# Side-chain requirements of a nanobody against a DUF465 domain-containing protein

The target was a DUF465 domain-containing protein from a Nitrospirota bacterium, and the sequence used may represent one domain of it. Its site was largely helical, bringing together an acidic stretch near the N-terminus, a more hydrophobic stretch near the C-terminus and the loop that ends the chain.

Target sequence: MREQEIMDVLRAENEEFRKLEQEHRALDMKLQQYEGKPYLTAEDEIQIKSIKKQKLARKDRMAELIRQYKRMALANN

Starting nanobody (VHH): EVQLVESGGGLVQAGGSLRLSCAASGFTVSTNSMGWYRQAPGKQRVVVASIFRSGIISYPDSVKGRFTISRDNAKNTVYLQMNSLKPEDTAVYYCAKIEWSGGEYTFHWGQGTQVTVSS

In silico complex, binder last:
Amino acid sequence: MREQEIMDVLRAENEEFRKLEQEHRALDMKLQQYEGKPYLTAEDEIQIKSIKKQKLARKDRMAELIRQYKRMALANN
Amino acid sequence: EVQLVESGGGLVQAGGSLRLSCAASGFTVSTNSMGWYRQAPGKQRVVVASIFRSGIISYPDSVKGRFTISRDNAKNTVYLQMNSLKPEDTAVYYCAKIEWSGGEYTFHWGQGTQVTVSS
């Protein structure tokens, strides 16, 4: 089963996956607010780093959900 | 209490057909994700058909086009129609209720029904 097919099932069936995808998109939008700035303050750099870390955490958890779905197909308890 | 009772297994010649039934109690099949799994001796239990709460149906390539999962909501029953059976389809077939709980998938299993395909 292709990963995109798994993601489509998770979007339909898994509340946690939907929440993670929504949060990841929202964090992307926050990062876009910094792209147009002529220069970044030290505070901006801290905020950008924090947002990137939060994005990565959501992406990592979504990857784990995909892996759990694959294991469900093999009924590994 | 969740209970799943499979029936319809038996001995069939290669190329033949069988229909398995899974009678469910303690929950409603139409609002839950359900699957058929099989386990051959010495092998892992693996999925051969899934029907999710949304109505999405999934099959592995090994059975796609030969097996069909369905449900009858009035009877609270899930079916597996197996056509063009092959000796490698020989296994114990299990009905499963598939749950997402506590951050992981968990299962309620029936006791299984034996399917034997002779050449």

Residues are numbered sequentially along each chain, not by an antibody scheme. All structures and outcomes were computed, and none was measured at the bench. Each mutant was made from, and compared with, the best design so far, termed the template.

In the starting model, the binder's CDR2 loop met target V9, A12, E13, Y69 and M72, while CDR3 covered target N14, L65, Q68, Y69, M72 and A75. The framework added contacts with target M72, A73 and A75.

## 1. R to N at position 53 and I to M at position 56

After mutation of R to N at position 53 and I to M at position 56, predicted affinity was lower. In the template's CDR2, R53 made a backbone hydrogen bond to target E13, and I56 rested against target V9 and A12. The mutant could not be placed reliably, and neither mutation could be blamed alone. The starting design was retained.

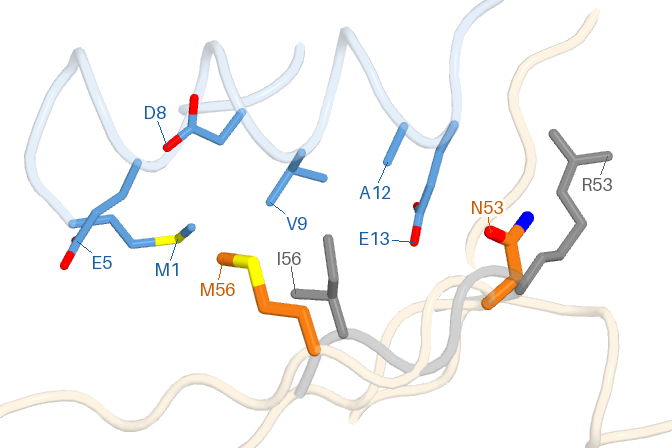
Binder R to N at position 53 and I to M at position 56, with old side chains in gray, new ones in orange and target residues, including V9, A12 and E13, in blue. The close-ups each come from a single predicted structure, whose polar contacts are dashed; some don't hold up in repeat predictions, and the text doesn't count them.

## 2. I to K at position 56 and S to D at position 58

Combining I to K at position 56 with S to D at position 58 was predicted to be highly favorable for binding. Binder K56 preserved the packing against target V9 and A12, as lysine's long aliphatic stem allows. Whereas S58 had only grazed target M1, D58 formed a salt bridge with target R2, a hydrogen bond to Y69 and a contact with V9.

In the framework, R45 gained a main-chain hydrogen bond with target A75, and V46 met target L74. The gains apparently outweighed having binder D58 and D61 near the like charge of target E5. Both mutations were carried forward, their separate contributions unresolved.

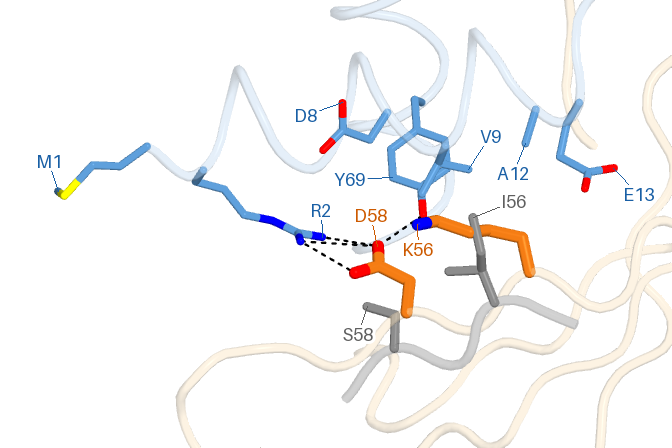
Binder I to K at position 56 and S to D at position 58, with target R2, V9, A12 and Y69.

## 3. S to Y at position 50 and F to Y at position 52

With S to Y at position 50 and F to Y at position 52, the complex was predicted to bind far less tightly than the template. Binder S50 had scarcely reached target M72, but F52 spanned both helical stretches, touching target V9, E13, Y69 and M72. No dependable pose emerged. Added bulk or a buried hydroxyl may have disturbed this part of CDR2, and the pair was discarded.

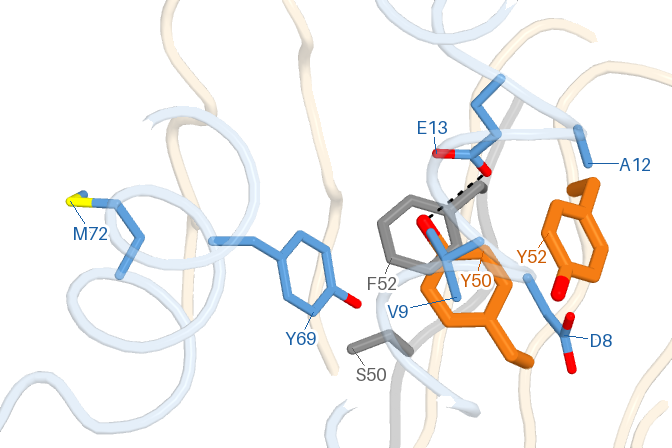
Binder S to Y at position 50 and F to Y at position 52, with target V9, E13, Y69 and M72.

## 4. D to K at position 58

When the binder underwent mutation of D to K at position 58, its complex was expected to form far less readily. The aspartate had paired with target R2 and hydrogen-bonded to Y69. Although the mutant's placement was uncertain, charge reversal plausibly turned attraction to that arginine into repulsion. D58 was kept.

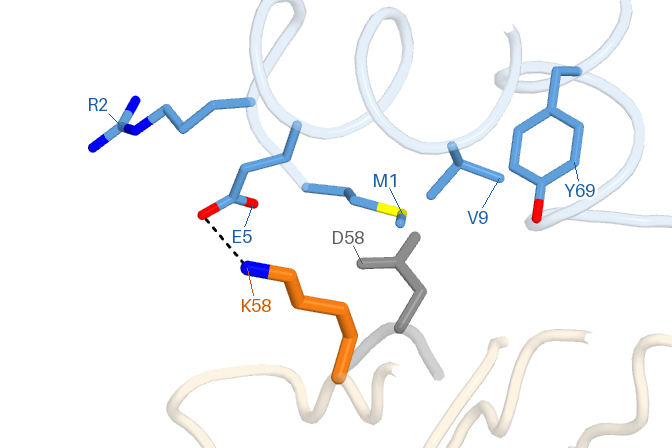
Binder D to K at position 58, beside target R2, E5, V9 and Y69.

## 5. F to L at position 52

Next to the template, the mutant with F to L at position 52 was predicted to bind far worse. Leucine is hydrophobic but lacks the broad, flat ring that had lain against target V9, E13, Y69 and M72. No convincing complex resulted, suggesting that hydrophobicity alone was insufficient here, and F52 stayed.

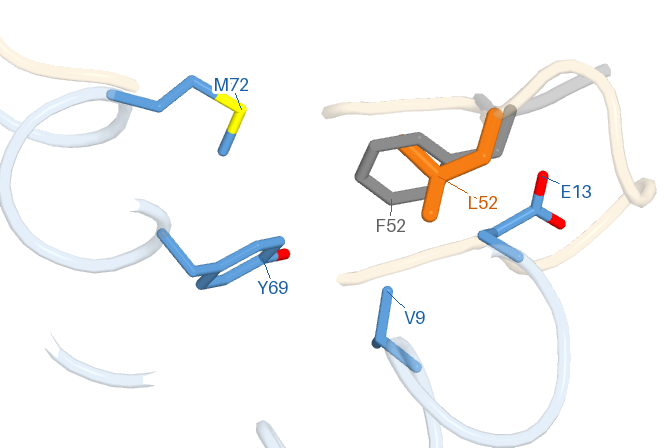
Binder F to L at position 52, laid onto the template's pose, with target V9, E13, Y69 and M72.

## 6. D to N at position 58

Mutation of D to N at position 58 was predicted to render the nanobody less potent at binding than the template. Asparagine kept the hydrogen bond to target Y69 and met M1, but lost the R2 salt bridge and the V9 contact. Neither relief of the like charge near target E5 nor a new contact between binder K56 and target D8 compensated. Because asparagine resembles aspartate in shape, the comparison pointed to the value of the negative charge. The template was unchanged.

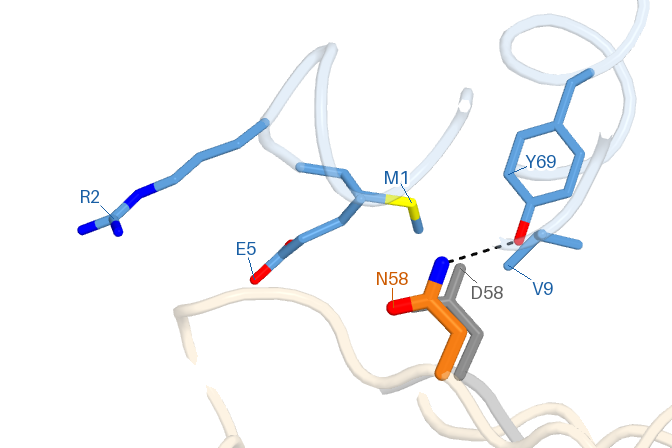
Binder D to N at position 58, near target M1, R2, V9 and Y69.

## 7. K to H at position 56 and D to Y at position 58

After mutation of K to H at position 56 and D to Y at position 58, computed affinity was far lower. Rings replaced both the flexible lysine over target V9 and A12 and the carboxylate paired with target R2. Poor fit or loss of the salt bridge could have contributed, but without a trustworthy pose the cause remained open. Neither mutation was adopted.

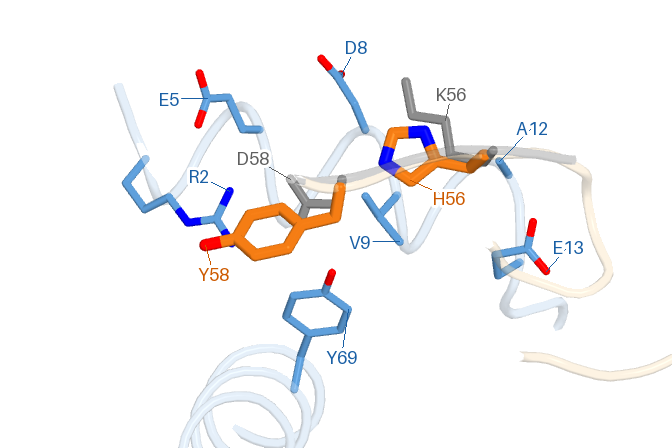
Binder K to H at position 56 and D to Y at position 58, laid onto the template's pose, with target R2, V9, A12 and Y69.

## 8. Y to A at position 105

Mutation of Y to A at position 105 was strongly unfavorable for predicted binding. This CDR3 tyrosine had covered target Q68, Y69 and M72, a surface that a methyl group could hardly span. Lost packing probably explained why the mutant found no well-defined position, and Y105 was retained.

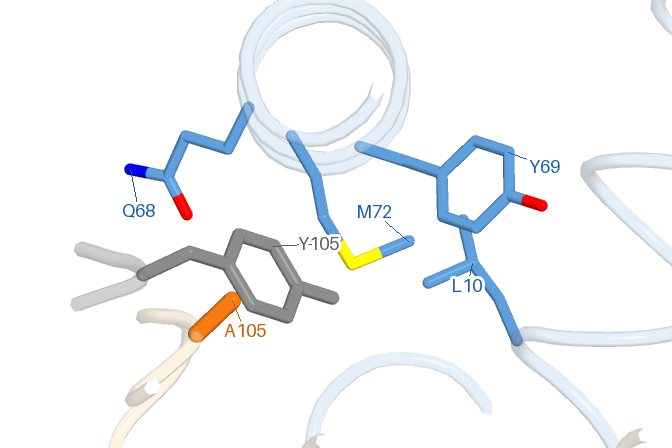
Binder Y to A at position 105, with target Q68, Y69 and M72.

## 9. G to Y at position 103 and Y to L at position 105

The complex carrying G to Y at position 103 and Y to L at position 105 was modelled as far less tightly bound than the template. Binder G103 had made a backbone hydrogen bond to target Q68, which the ring of Y105 also contacted. The new arrangement could not be established. Removing that ring was a plausible cause, given the alanine result, although the tyrosine at 103 may also have mattered. Both mutations were dropped.

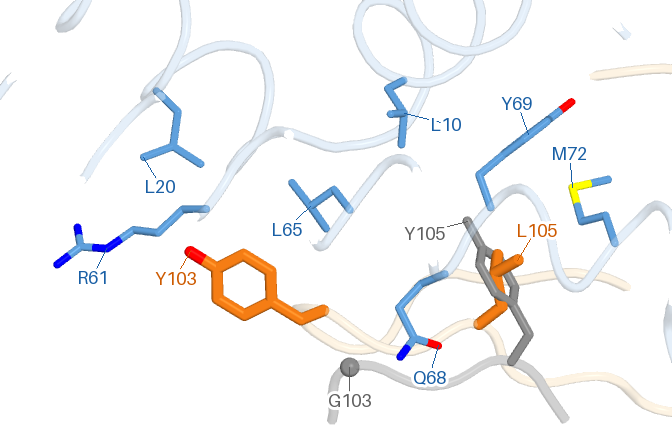
Binder G to Y at position 103 and Y to L at position 105, with target L65, Q68, Y69 and M72.

## 10. K to S at position 56

With mutation of K to S at position 56, the complex was expected to form much less readily. The mutant lacked a reliable pose, but serine was presumably too short and polar to cover target V9 and A12, as both isoleucine and lysine had done. K56 remained.

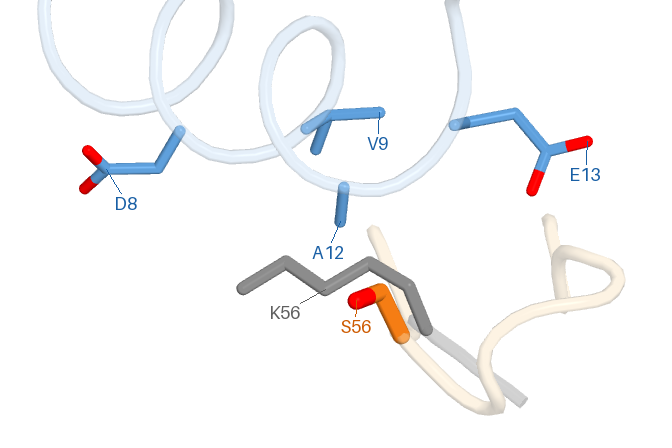
Binder K to S at position 56, near target D8, V9, A12 and E13.

## 11. S to R at position 54

Compared with the template, the mutant with S to R at position 54 was predicted to bind better. This CDR2 residue kept its backbone hydrogen bond to target E13 and exchanged serine's additional hydrogen bond for packing against the same glutamate. Binder G55 and K56 each gained a backbone hydrogen bond to E13, and K56 also packed against it.

The benefit therefore seemed to come from the loop enclosing target E13 more fully. No new salt bridge appeared, and the arginine actually lay near the like charge of target R18. This mutant became the template.

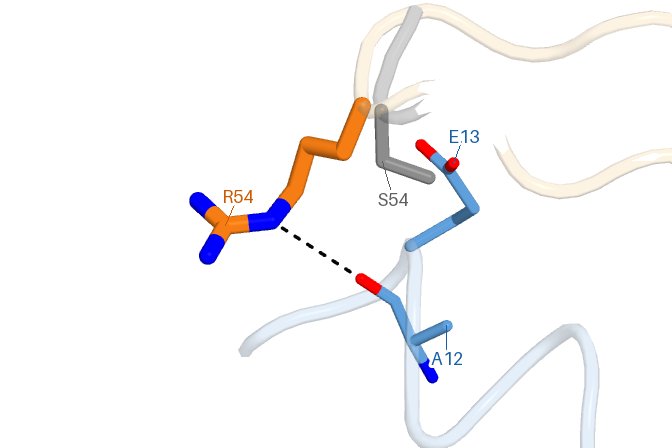
Binder S to R at position 54, with target A12 and E13.

## 12. F to K at position 52

Mutation of F to K at position 52 was predicted to leave the nanobody far less potent at binding. Lysine might in principle pair with target E13, but the phenylalanine had also contacted target V9, Y69 and M72, surroundings probably too nonpolar for a charge. No credible pose was obtained, and the mutation was rejected.

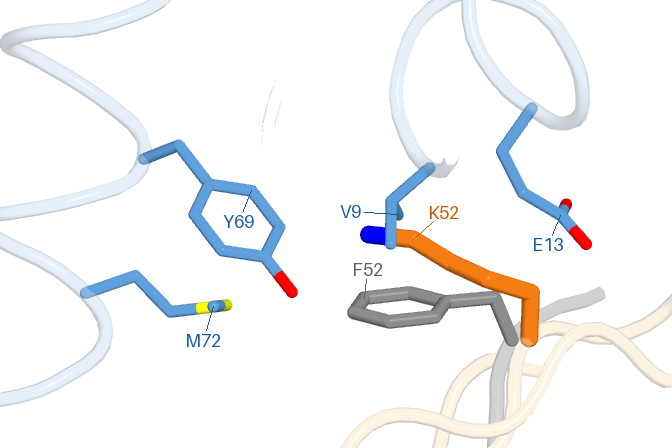
Binder F to K at position 52, laid onto the template's pose, with target V9, E13, Y69 and M72.

## 13. F to E at position 107

After mutation of F to E at position 107, predicted affinity fell sharply. In the template's CDR3, F107 lay against target M72 and A75. The mutant's geometry was unresolved, but a carboxylate there would likely shed water without finding a compensating partner. F107 was kept.

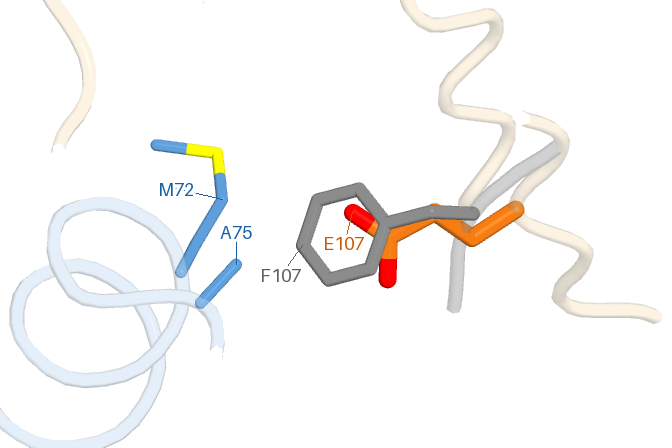
Binder F to E at position 107, laid onto the template's pose, with target M72 and A75.

## 14. G to Q at position 103

Mutation of G to Q at position 103 was favorable for predicted binding. The glycine's backbone hydrogen bond to target Q68 was lost, and glutamine only brushed that residue. Elsewhere, binder D58 no longer lay close to the like charge of target E5. These contacts did not clearly explain the gain. The mutant became the template.

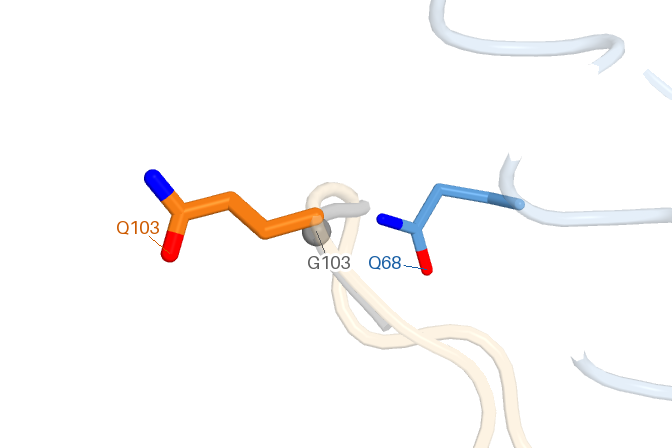
Binder G to Q at position 103, beside target Q68.

## 15. D to I at position 58

The complex with D to I at position 58 was predicted to bind less tightly than the template. Isoleucine packed against target M1 and V9 but gave up both the salt bridge to R2 and the hydrogen bond to Y69. Nonpolar contact appeared to be an incomplete substitute, and the aspartate stayed.

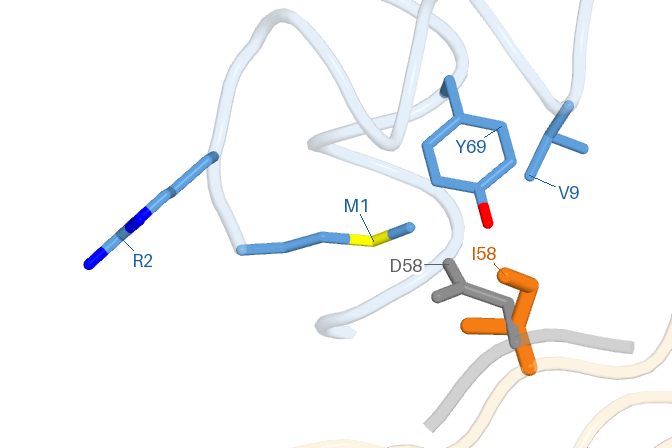
Binder D to I at position 58, with target M1, R2, V9 and Y69.

## 16. F to W at position 52 and Y to K at position 105

When the binder underwent F to W at position 52 and Y to K at position 105, its complex was expected to form far less readily. The original rings had both contacted target Y69 and M72. Enlarging one and replacing the other with a charge may have disrupted this shared packing, although the mutant could not be positioned with confidence and neither mutation was tested alone. The template was retained.

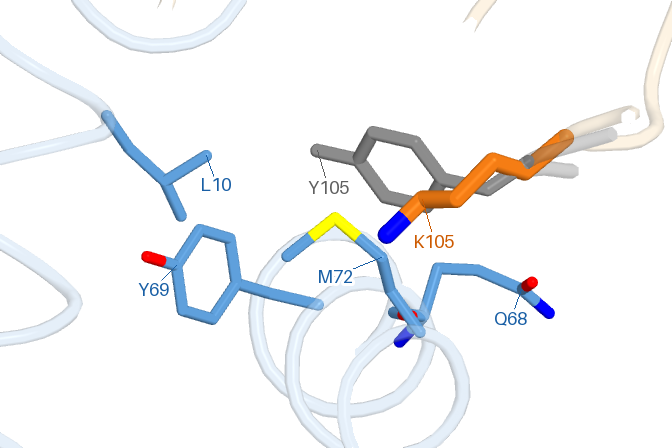
Binder Y to K at position 105, laid onto the template's pose, with target Q68, Y69 and M72.

## The final design and the target's preferences

The best design was mutant 14, which was predicted to bind far better than the starting nanobody. It carried S to R at position 54, I to K at position 56, S to D at position 58 and G to Q at position 103.

Final sequence: EVQLVESGGGLVQAGGSLRLSCAASGFTVSTNSMGWYRQAPGKQRVVVASIFRRGKIDYPDSVKGRFTISRDNAKNTVYLQMNSLKPEDTAVYYCAKIEWSGQEYTFHWGQGTQVTVSS

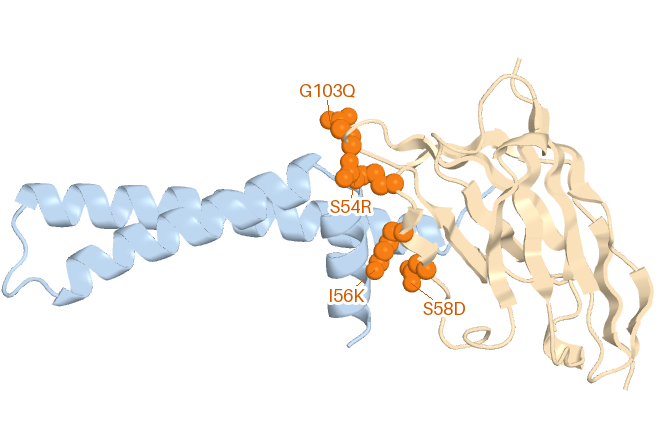
The final complex, with the target in pale blue, the binder in pale orange and side chains that differ from the start as orange spheres.

Its interface was modelled with confidence. Further contacts included hydrogen bonds from binder Q44 to target N76, from binder R54 to the backbone of target A12 and from the backbone of binder G102 to target R61, as well as a salt bridge between binder K64 and target E5.

Overall, the predictions favored an aromatic core of binder F52, Y105 and F107 around target M72, flanked by framework backbone bonds to target A73 and A75. In CDR2, they favored aspartate at 58 to engage target R2 and Y69, a side chain at 56 with enough aliphatic length to cover target V9 and A12, and arginine at 54 in a loop whose backbone held target E13. Glutamine was preferred to glycine at 103, for reasons that remained unclear.

The predictions argued against leucine or lysine at 52, truncation at 56 or 105, an acid at 107, and removing or, especially, reversing the charge at 58. Tyrosine and tryptophan at 52 also fared poorly, though each was tested only alongside another mutation.